The site on this Clostridia short-chain dehydrogenase poses a mixed chemical problem: acidic side chains sit among aromatic and aliphatic ones, across helices, strands and loops. A binder has to cover nonpolar surface while accommodating the charges beside it. The binder here is a nanobody, and the structures are modeled, so every effect on binding should be read as a prediction.

Target sequence: MSKFEFGIIENFENDKWYSKYEPEKYNCVSVNDDTIDKIMEGYHDELAKIKTYFQTKSQEGRGIDYAGVTLIPPESLEGFLAVIKKANERLKDKELEDLVKKINEAKACGKHIICYGL

Starting nanobody: QVQLVESGGGLAKPGGSLRLSCVATGTIFKRNVMGWYRQAPGKDRELVAEIDPFGFTRYADSVKGRFTISRDDAKNAVYLQMSDLKSEDTAVYYCNIRGVRVEGGEVVHILYWGQGTRVTVSS

Predicted structure:
Amino acid sequence: MSKFEFGIIENFENDKWYSKYEPEKYNCVSVNDDTIDKIMEGYHDELAKIKTYFQTKSQEGRGIDYAGVTLIPPESLEGFLAVIKKANERLKDKELEDLVKKINEAKACGKHIICYGL
Amino acid sequence: QVQLVESGGGLAKPGGSLRLSCVATGTIFKRNVMGWYRQAPGKDRELVAEIDPFGFTRYADSVKGRFTISRDDAKNAVYLQMSDLKSEDTAVYYCNIRGVRVEGGEVVHILYWGQGTRVTVSS
């Protein structure tokens, strides 16, 4: 299935490896692969400035892993939100509208977002 | 099943150039990152360069400005142009391709490695 899934980790655990595929647990919303590809083609550099973690907090990275699990910490959500909103001004995609709502929810509560790039 | 075949290694003089090639065959991941790693005797394997499907690159600090990675998606190939070679570039160079699957409810990183091509830089 060609999609990315974005959810909220209610109780982030610093030592946990988030390797399990459980999008229902995090109440994920989906963004189809074609839409993600368009965002990456136009905004990869902007996304690459956003601090993230790959699977676990000890694996620091930047941007979203195209082939894996990305954790977006609360301090990075404003930057992530800005990129998604800017992309959706052009794309006008319902799935991105749902993602914006998810990002705002996580930001308001100081939570991590988990992203499955599968 | 992905098979990687490197070529282009060999002997070079300091200041010289080499071009490495790597061709992937088999069931290629739609979303993949291709890269070059190297391992000198007695050292751990280290990243040299990698390139994502959109052409964005990462380089080890030790090779920035001297090495250039590129890819040709039509051929499922990745290349490493090495210029201004130094003795510390002597190593076996490995091509890789990486992606992910869900297996048994787990997100599993899948990496395939080539057999390696030797680069020797000496006077």
């Amino acid at each position: 299935m060609s999609k990315f899934e974005f959810g909220i980790i209610e109780n982030f655990e610093n030592d946990k490896w988030y390797s399990k595929y459980e999008p229902e647990k995090y109440n994920c919303v989906s963004v189809n692969d074609d839409t993600i590809d368009k965002i990456m083609e136009g905004y990869h550099d902007e996304l690459a400035k956003i601090k993230t973690y790959f699977q676990t907090k000890s694996q620091e990275g930047r941007g979203i892993d195209y082939a894996g699990v990305t954790l977006i910490p609360p301090e990075s959500l404003e930057g992530f939100l800005a990129v998604i909103k800017k992309a959706n001004e052009r794309l006008k995609d319902k799935e991105l509208e749902d993602l914006v709502k998810k990002i705002n929810e996580a930001k308001a509560c100081g939570k991590h977002i988990i992203c499955y790039g599968l | 099943q992905v098979q990687l075949v490197e070529s282009g290694g060999g002997l070079a003089k300091p200041g010289g150039s080499l071009r490495l090639s790597c061709v992937a065959t088999g069931t290629i991941f739609k979303r993949n990152v291709m890269g070059w790693y190297r391992q000198a005797p007695g050292k751990d394997r280290e990243l040299v360069a990698e390139i994502d499907p959109f052409g964005f690159t990462r380089y080890a600090d030790s090779v920035k400005g001297r090495f250039t990675i590129s890819r040709d998606d039509a051929k499922n190939a990745v290349y490493l142009q090495m210029s201004d070679l130094k003795s510390e570039d002597t190593a076996v160079y490995y091509c890789n391709i990486r992606g992910v699957r869900v297996e048994g409810g787990e997100v599993v990183h899948i990496l395939y490695w080539g057999q390696g091509t030797r680069v020797t830089v000496s006077s």

Residues are numbered sequentially along each chain, without an antibody numbering scheme. All swaps are in the nanobody, and each design is made from, and compared with, the running best.

## Design 1

Arg98→Leu + Glu106→Trp + Val107→Thr alters CDR3. Arg98 forms a salt bridge with target Asp65, and Glu106 hydrogen-bonds to target Ser19. Val107 pairs its backbone with Ser19 and rests against the target's Tyr21, Val69, Tyr116 and Leu118.

The result is a predicted loss, and the starting nanobody remains the running best. The model cannot place the variant reliably. Removing a charge pair and putting a hydroxyl into a nonpolar patch are both plausible costs.

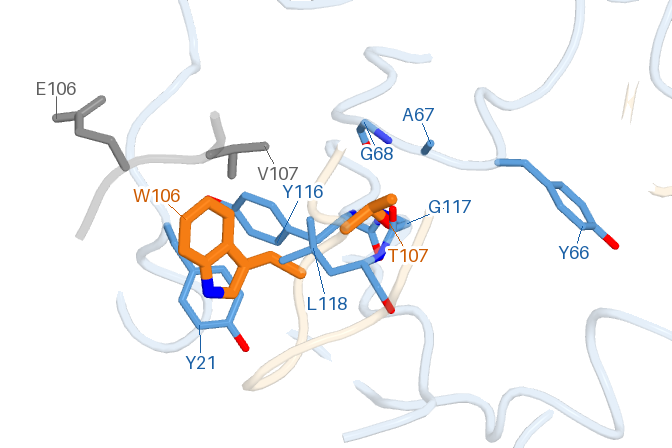
Val107→Thr and Glu106→Trp laid onto the earlier pose near target Tyr21, Tyr116 and Leu118, with old side chains gray, new ones orange and target residues blue. Here and below, any dashes link polar atoms that lie close in one sampled model; the text goes by what most predictions agree on, which may be fewer bonds.

## Design 2

In Asp52→Met + Val100→Ala, the CDR2 aspartate starts out hydrogen-bonded to target His44, while the CDR3 valine lies against target Ala67, Gly68 and Leu118.

The pair is predicted to boost binding and becomes the running best. Met52 meets target Tyr66, and Ala100 keeps only Ala67. Binder Lys30 loses its salt bridge to target Asp33, and binder Phe54 leaves Tyr66. The contacts do not readily explain the gain.

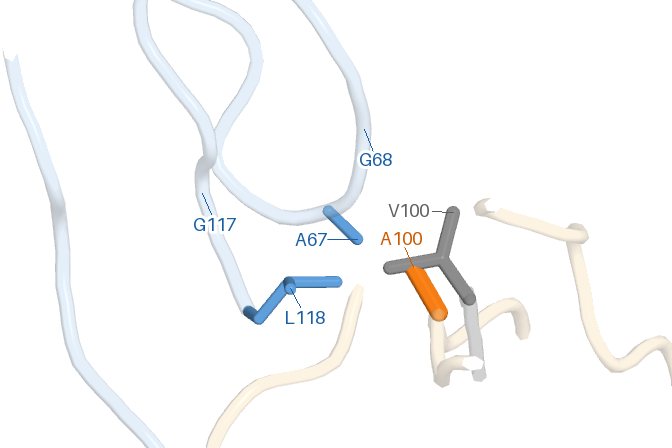
Val100→Ala beside target Ala67, Gly68 and Leu118.

## Design 3

Next comes Arg31→Pro + Arg98→Tyr + Arg101→Tyr. In CDR1, Arg31 pairs with target Asp33 and lies along target Phe4 and Tyr66. Arg98 engages the target's Asp65 and Ala67 backbone, whereas Arg101 only grazes its Leu118.

This is a far poorer predicted binder, with no dependable pose, and it is dropped. Stripping positive partners from the target's aspartates is a likely cause, and proline may also distort CDR1.

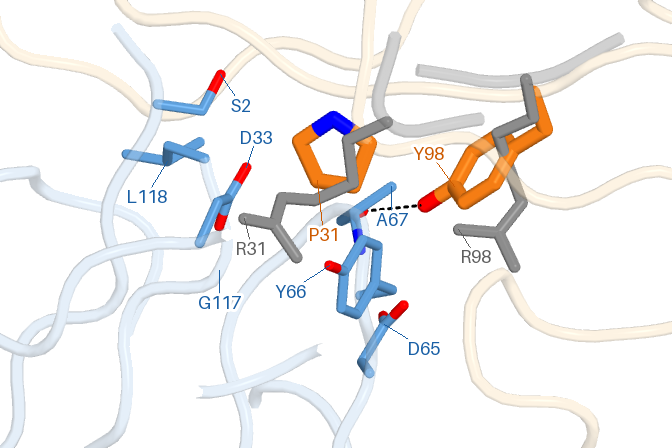
Arg31→Pro and Arg98→Tyr near target Asp33, Asp65 and Tyr66.

## Design 4

The swaps are Phe54→His + Arg58→Phe + Ala100→Thr. In CDR2, Phe54 covers the target helix at Asp37, Met40 and Glu41, and Arg58 touches target Phe54. Ala100 contacts target Ala67.

Together they are predicted to weaken binding and are not kept. His54 hydrogen-bonds to Asp37 and touches target Tyr66, but gives up Met40 and Glu41. Phe58 just brushes target His44, and Thr100 stays on Ala67. The new hydrogen bond may not repay the lost coverage.

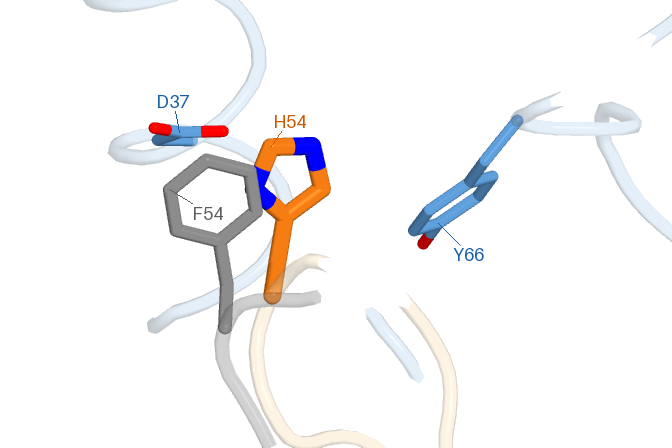
Phe54→His near target Asp37 and Tyr66, with the old binder laid onto the new pose.

## Design 5

Arg31→Phe + Phe54→Pro + Gly105→Glu reaches all three CDRs. Arg31 bridges to target Asp33, Phe54 sits on the target helix, and Gly105 shares a backbone hydrogen bond with target Tyr21.

A large predicted loss follows, so the running best stands. With no trustworthy pose, the cause is uncertain: phenylalanine cannot pair with Asp33, proline offers little surface, and glutamate may strain a turn suited to glycine.

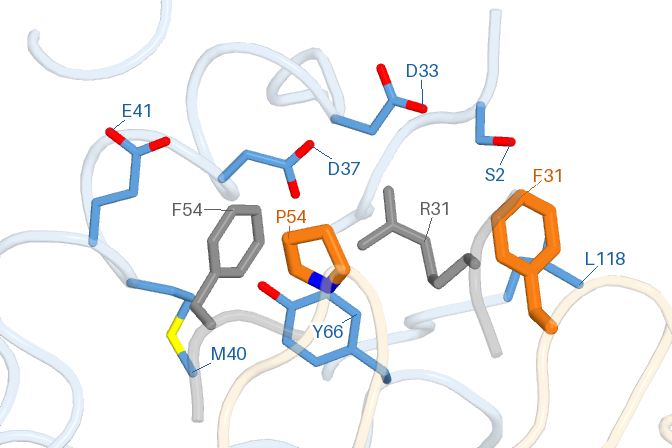
Arg31→Phe and Phe54→Pro near target Asp33, Asp37, Met40 and Tyr66.

## Design 6

With Arg31→Lys + Pro53→Lys + Gly55→His, the residues replaced are the partner of target Asp33, a proline resting on target Tyr66, and a glycine without steady target contact.

The combination is predicted to stabilize the complex and is carried forward. Lys31 retains the Asp33 salt bridge, lies along the target's Phe4, Tyr66 and Leu118, and hydrogen-bonds to the Leu118 backbone. Lys53 keeps Tyr66 and adds a salt bridge to target Asp37, while His55 finds no steady partner. Lysine probably suits this region because its hydrocarbon stem can cover a ring while its tip reaches an acid.

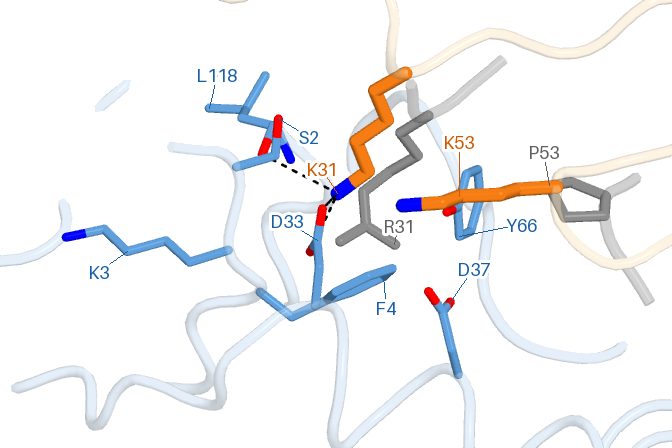
Arg31→Lys and Pro53→Lys among target Phe4, Asp33, Asp37, Tyr66 and Leu118.

## Design 7

Ala100→Gly + Val102→Leu + Val107→Glu changes residues that touch, respectively, target Ala67, target Tyr21, and the target's nonpolar patch around Val69, Tyr116 and Leu118.

Predicted binding is greatly diminished, and the swaps are discarded. No convincing pose emerges. Burying a carboxylate at 107 would be expensive, though the other swaps may contribute.

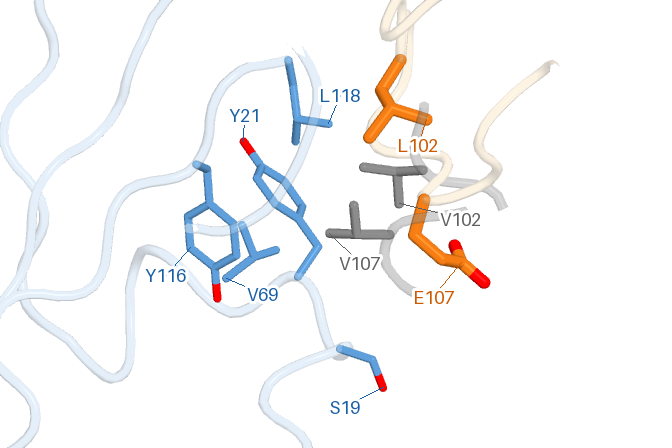
Val107→Glu and Val102→Leu laid onto the earlier pose near target Tyr21, Val69, Tyr116 and Leu118.

## Design 8

Asn32→Met + Gly99→Ile involves peripheral residues: Asn32 skims target Tyr66, and Gly99 skims target Ala67.

This better predicted binder takes over as the running best. Met32 has no steady target contact, and Ile99 still hardly reaches Ala67. Elsewhere, Lys31 gains a hydrogen bond to the backbone of target Lys3, Met52 meets target Asp65, and binder Phe54 settles on target Met40. The benefit may be indirect, through loop shape.

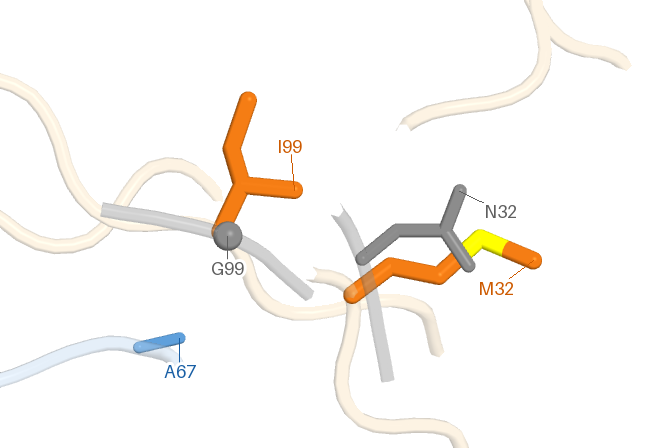
Gly99→Ile and Asn32→Met, shown with target Ala67.

## Design 9

Phe54→Val + Val102→Arg replaces the ring over target Asp37, Met40 and Glu41, along with a valine touching target Tyr21 and Leu118.

The swaps are predicted to destabilize the complex severely and are left behind. Val54 makes no lasting target contact, and Arg102 holds Tyr21 but not Leu118. Valine seems too short to reach the helix.

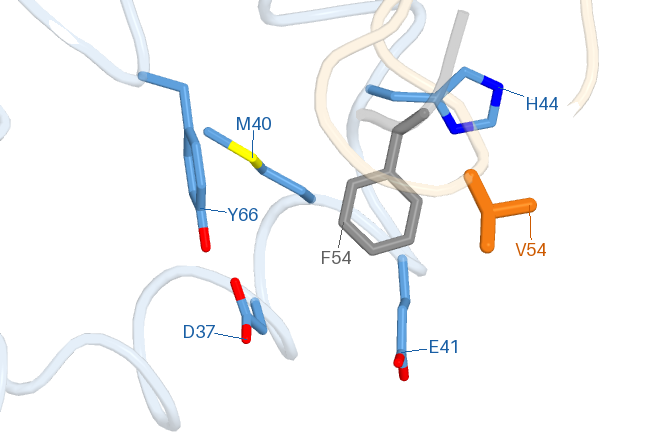
Phe54→Val facing target Asp37, Met40, Glu41, His44 and Tyr66.

## Design 10

Before Phe56→Trp + Arg98→Tyr, the CDR2 ring nestles against target His44, Leu47, Ala48 and Gly63. Arg98 holds the target's Asp65 and Ala67 backbone.

The variant is a poorer predicted binder, leaving the running best unchanged. Trp56 touches Ala48 and target Arg62 but loses His44, Leu47 and Gly63, suggesting that the larger ring fits less well. Tyr98 leans on Ala67 without replacing the salt bridge.

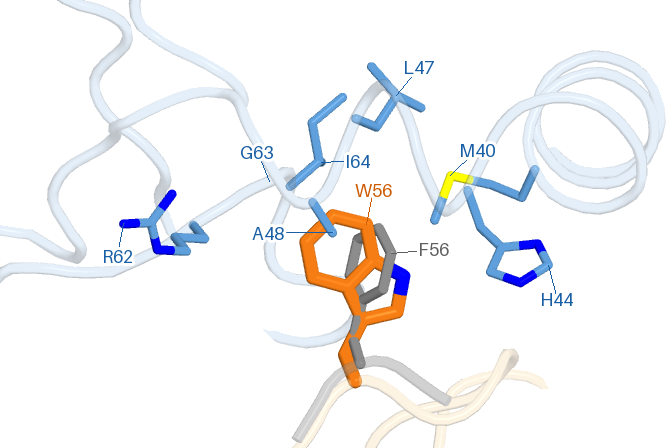
Phe56→Trp near target His44, Leu47, Ala48 and Arg62.

## Design 11

Lys30→Arg + Met52→Asp + Gly104→Arg includes a return to the starting residue at 52. Lys30 is only in glancing contact with target Asp33 and Asp34, Met52 lies on target Asp65, and Gly104 has no steady partner.

A predicted gain makes this the running best. Arg30 forms salt bridges with target Asp34 and Asp37, Asp52 and binder Phe54 touch target Tyr66, and the His55 backbone hydrogen-bonds to target His44. Arg104 makes no steady contact. Arginine's broad guanidinium group, spanning neighboring acids, is a plausible contributor, although it is not tested alone.

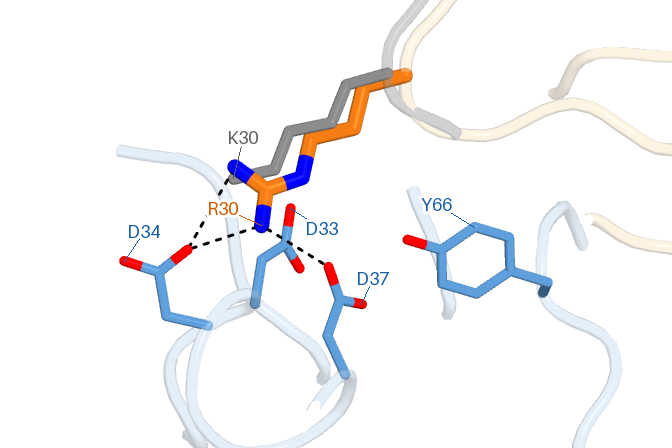
Lys30→Arg beside target Asp33, Asp34 and Asp37.

## Design 12

Glu106→Lys + Val107→Ser acts on CDR3, where Glu106 contacts target Ser19 and Lys20. Val107 pairs with the Ser19 backbone and fills the target's nonpolar patch.

This is predicted to weaken binding sharply and is set aside. Lys106 loses steady contact, and Ser107 merely brushes target Lys3 and Tyr21. Serine probably leaves the patch uncovered, as every polar replacement at 107 has accompanied a predicted loss. Lys106 may also be repelled by Lys20.

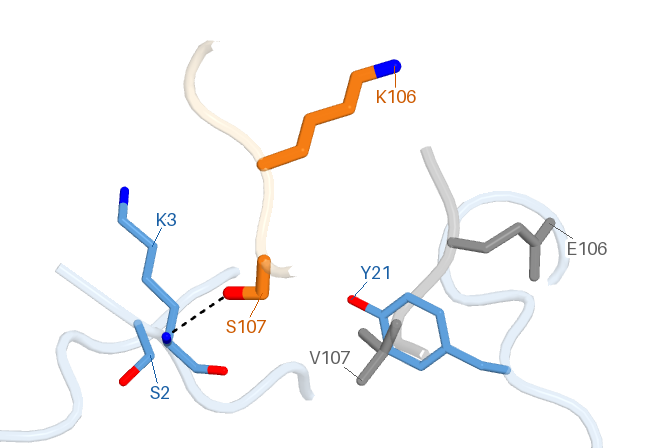
Val107→Ser and Glu106→Lys near target Lys3 and Tyr21, with the old binder laid onto the new pose.

## Design 13

In Arg30→Lys + Arg98→Ser, both arginines begin in salt bridges, Arg30 with target Asp34 and Asp37, and Arg98 with target Asp65.

The predicted loss is large, and neither swap is retained. Lys30 only grazes target Met1, and Ser98 has no stable partner. Those salt bridges vanish, suggesting that charge alone at 30 does not reproduce arginine's geometry.

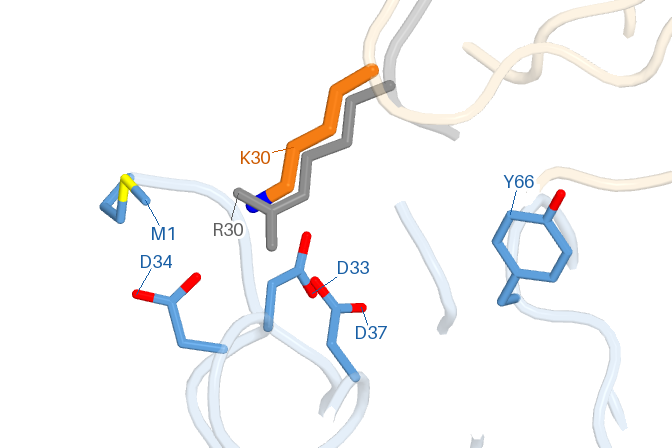
Arg30→Lys near target Met1, Asp34 and Asp37.

## Design 14

Lys31→Arg + Phe54→Asn + Arg98→Leu changes the partner of target Asp33, the ring on the target helix, and the partner of target Asp65.

The outcome is a much poorer predicted binder, which is not carried forward. Arg31 preserves the salt bridge and backbone hydrogen bonds of Lys31. Asn54 scarcely reaches target Met40, and Leu98 has no steady contact, so these two are the likelier causes.

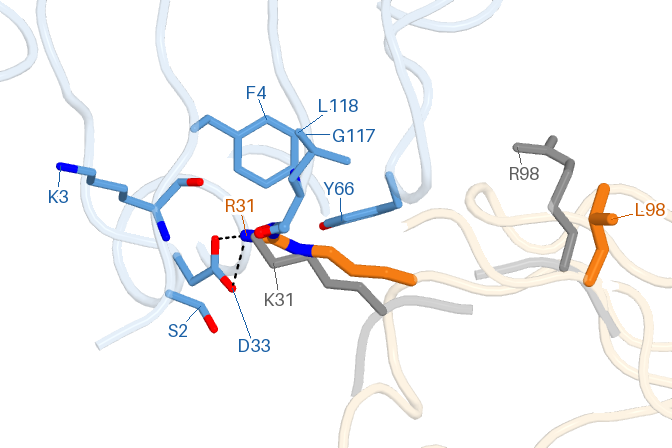
Lys31→Arg and Arg98→Leu, shown with target Phe4, Asp33, Tyr66 and Leu118.

## Design 15

Phe54→Tyr + Phe56→Met varies both CDR2 phenylalanines. Binder Phe54 covers target Asp37, Met40, Glu41 and Tyr66, and Phe56 covers target Met40, His44, Leu47 and Ala48.

The pair is predicted to diminish binding, and the running best holds. Tyr54 keeps the old contacts, adding His44 and a hydrogen bond to Asp37. Met56 retains only Leu47 and Ala48, and the His55 backbone bond to His44 disappears. The cost may therefore lie mainly at 56.

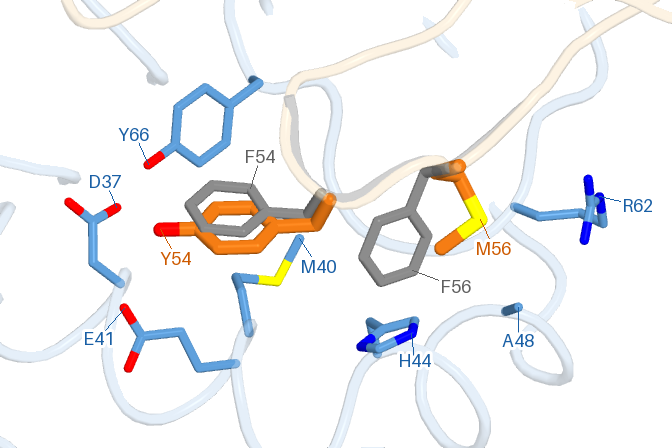
Phe54→Tyr and Phe56→Met along target Asp37, Met40, Glu41, His44 and Ala48.

## Design 16

Arg30→His + Phe56→Val exchanges the arginine bridging target Asp34 and Asp37, and the ring spanning the target helix from Met40 to Ala48.

Binding is predicted to weaken, so these swaps are dropped. His30 touches target Asp33 and hydrogen-bonds to Asp37 without a salt bridge, while Val56 reaches only Ala48. Reduced charge pairing and thinner helix coverage probably both matter.

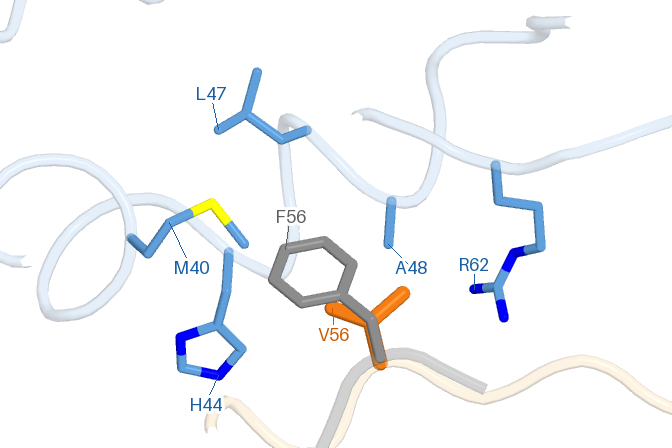
Phe56→Val opposite target Met40, His44, Leu47 and Ala48.

## The final nanobody and the target's preferences

Design 11 is the best overall and a far better predicted binder than the start, with a confidently modeled interface. It carries Lys30→Arg + Arg31→Lys + Asn32→Met + Pro53→Lys + Gly55→His + Gly99→Ile + Val100→Ala + Gly104→Arg.

Final sequence: QVQLVESGGGLAKPGGSLRLSCVATGTIFRKMVMGWYRQAPGKDRELVAEIDKFHFTRYADSVKGRFTISRDDAKNAVYLQMSDLKSEDTAVYYCNIRIARVERGEVVHILYWGQGTRVTVSS

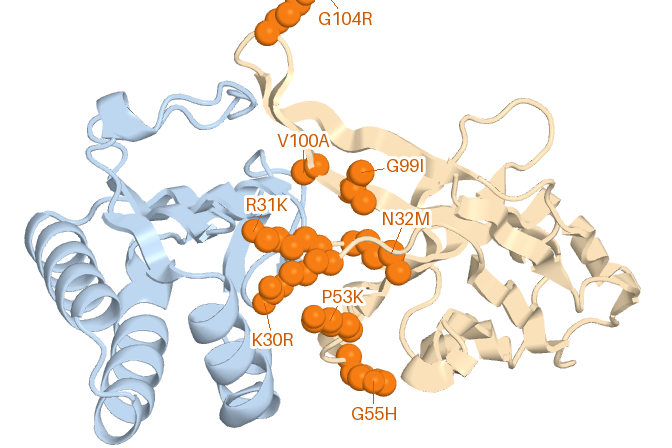
The whole final complex, with the target pale blue, the binder pale orange and side chains that differ from the start as orange spheres.

Because swaps always come in groups, preferences at single positions are inferences. The predictions favor long, positive side chains facing the target's aspartates: binder Arg30 for Asp34 and Asp37, lysine or arginine at 31 for Asp33, Lys53 for Asp37, and Arg98 for Asp65.

They also favor phenylalanine at binder positions 54 and 56, covering the target helix from Asp37 to Ala48, although tyrosine at 54 remains an open possibility. In CDR3, they favor alanine at 100, valine at 102, and Gly105 and Glu106 along the target's Ser19–Tyr21 loop, with Val107 on the nonpolar patch beside it. They argue against uncharged residues at 31 or 98, small or polar ones at 54, reshaping the ring at 56, and polar or charged ones at 107.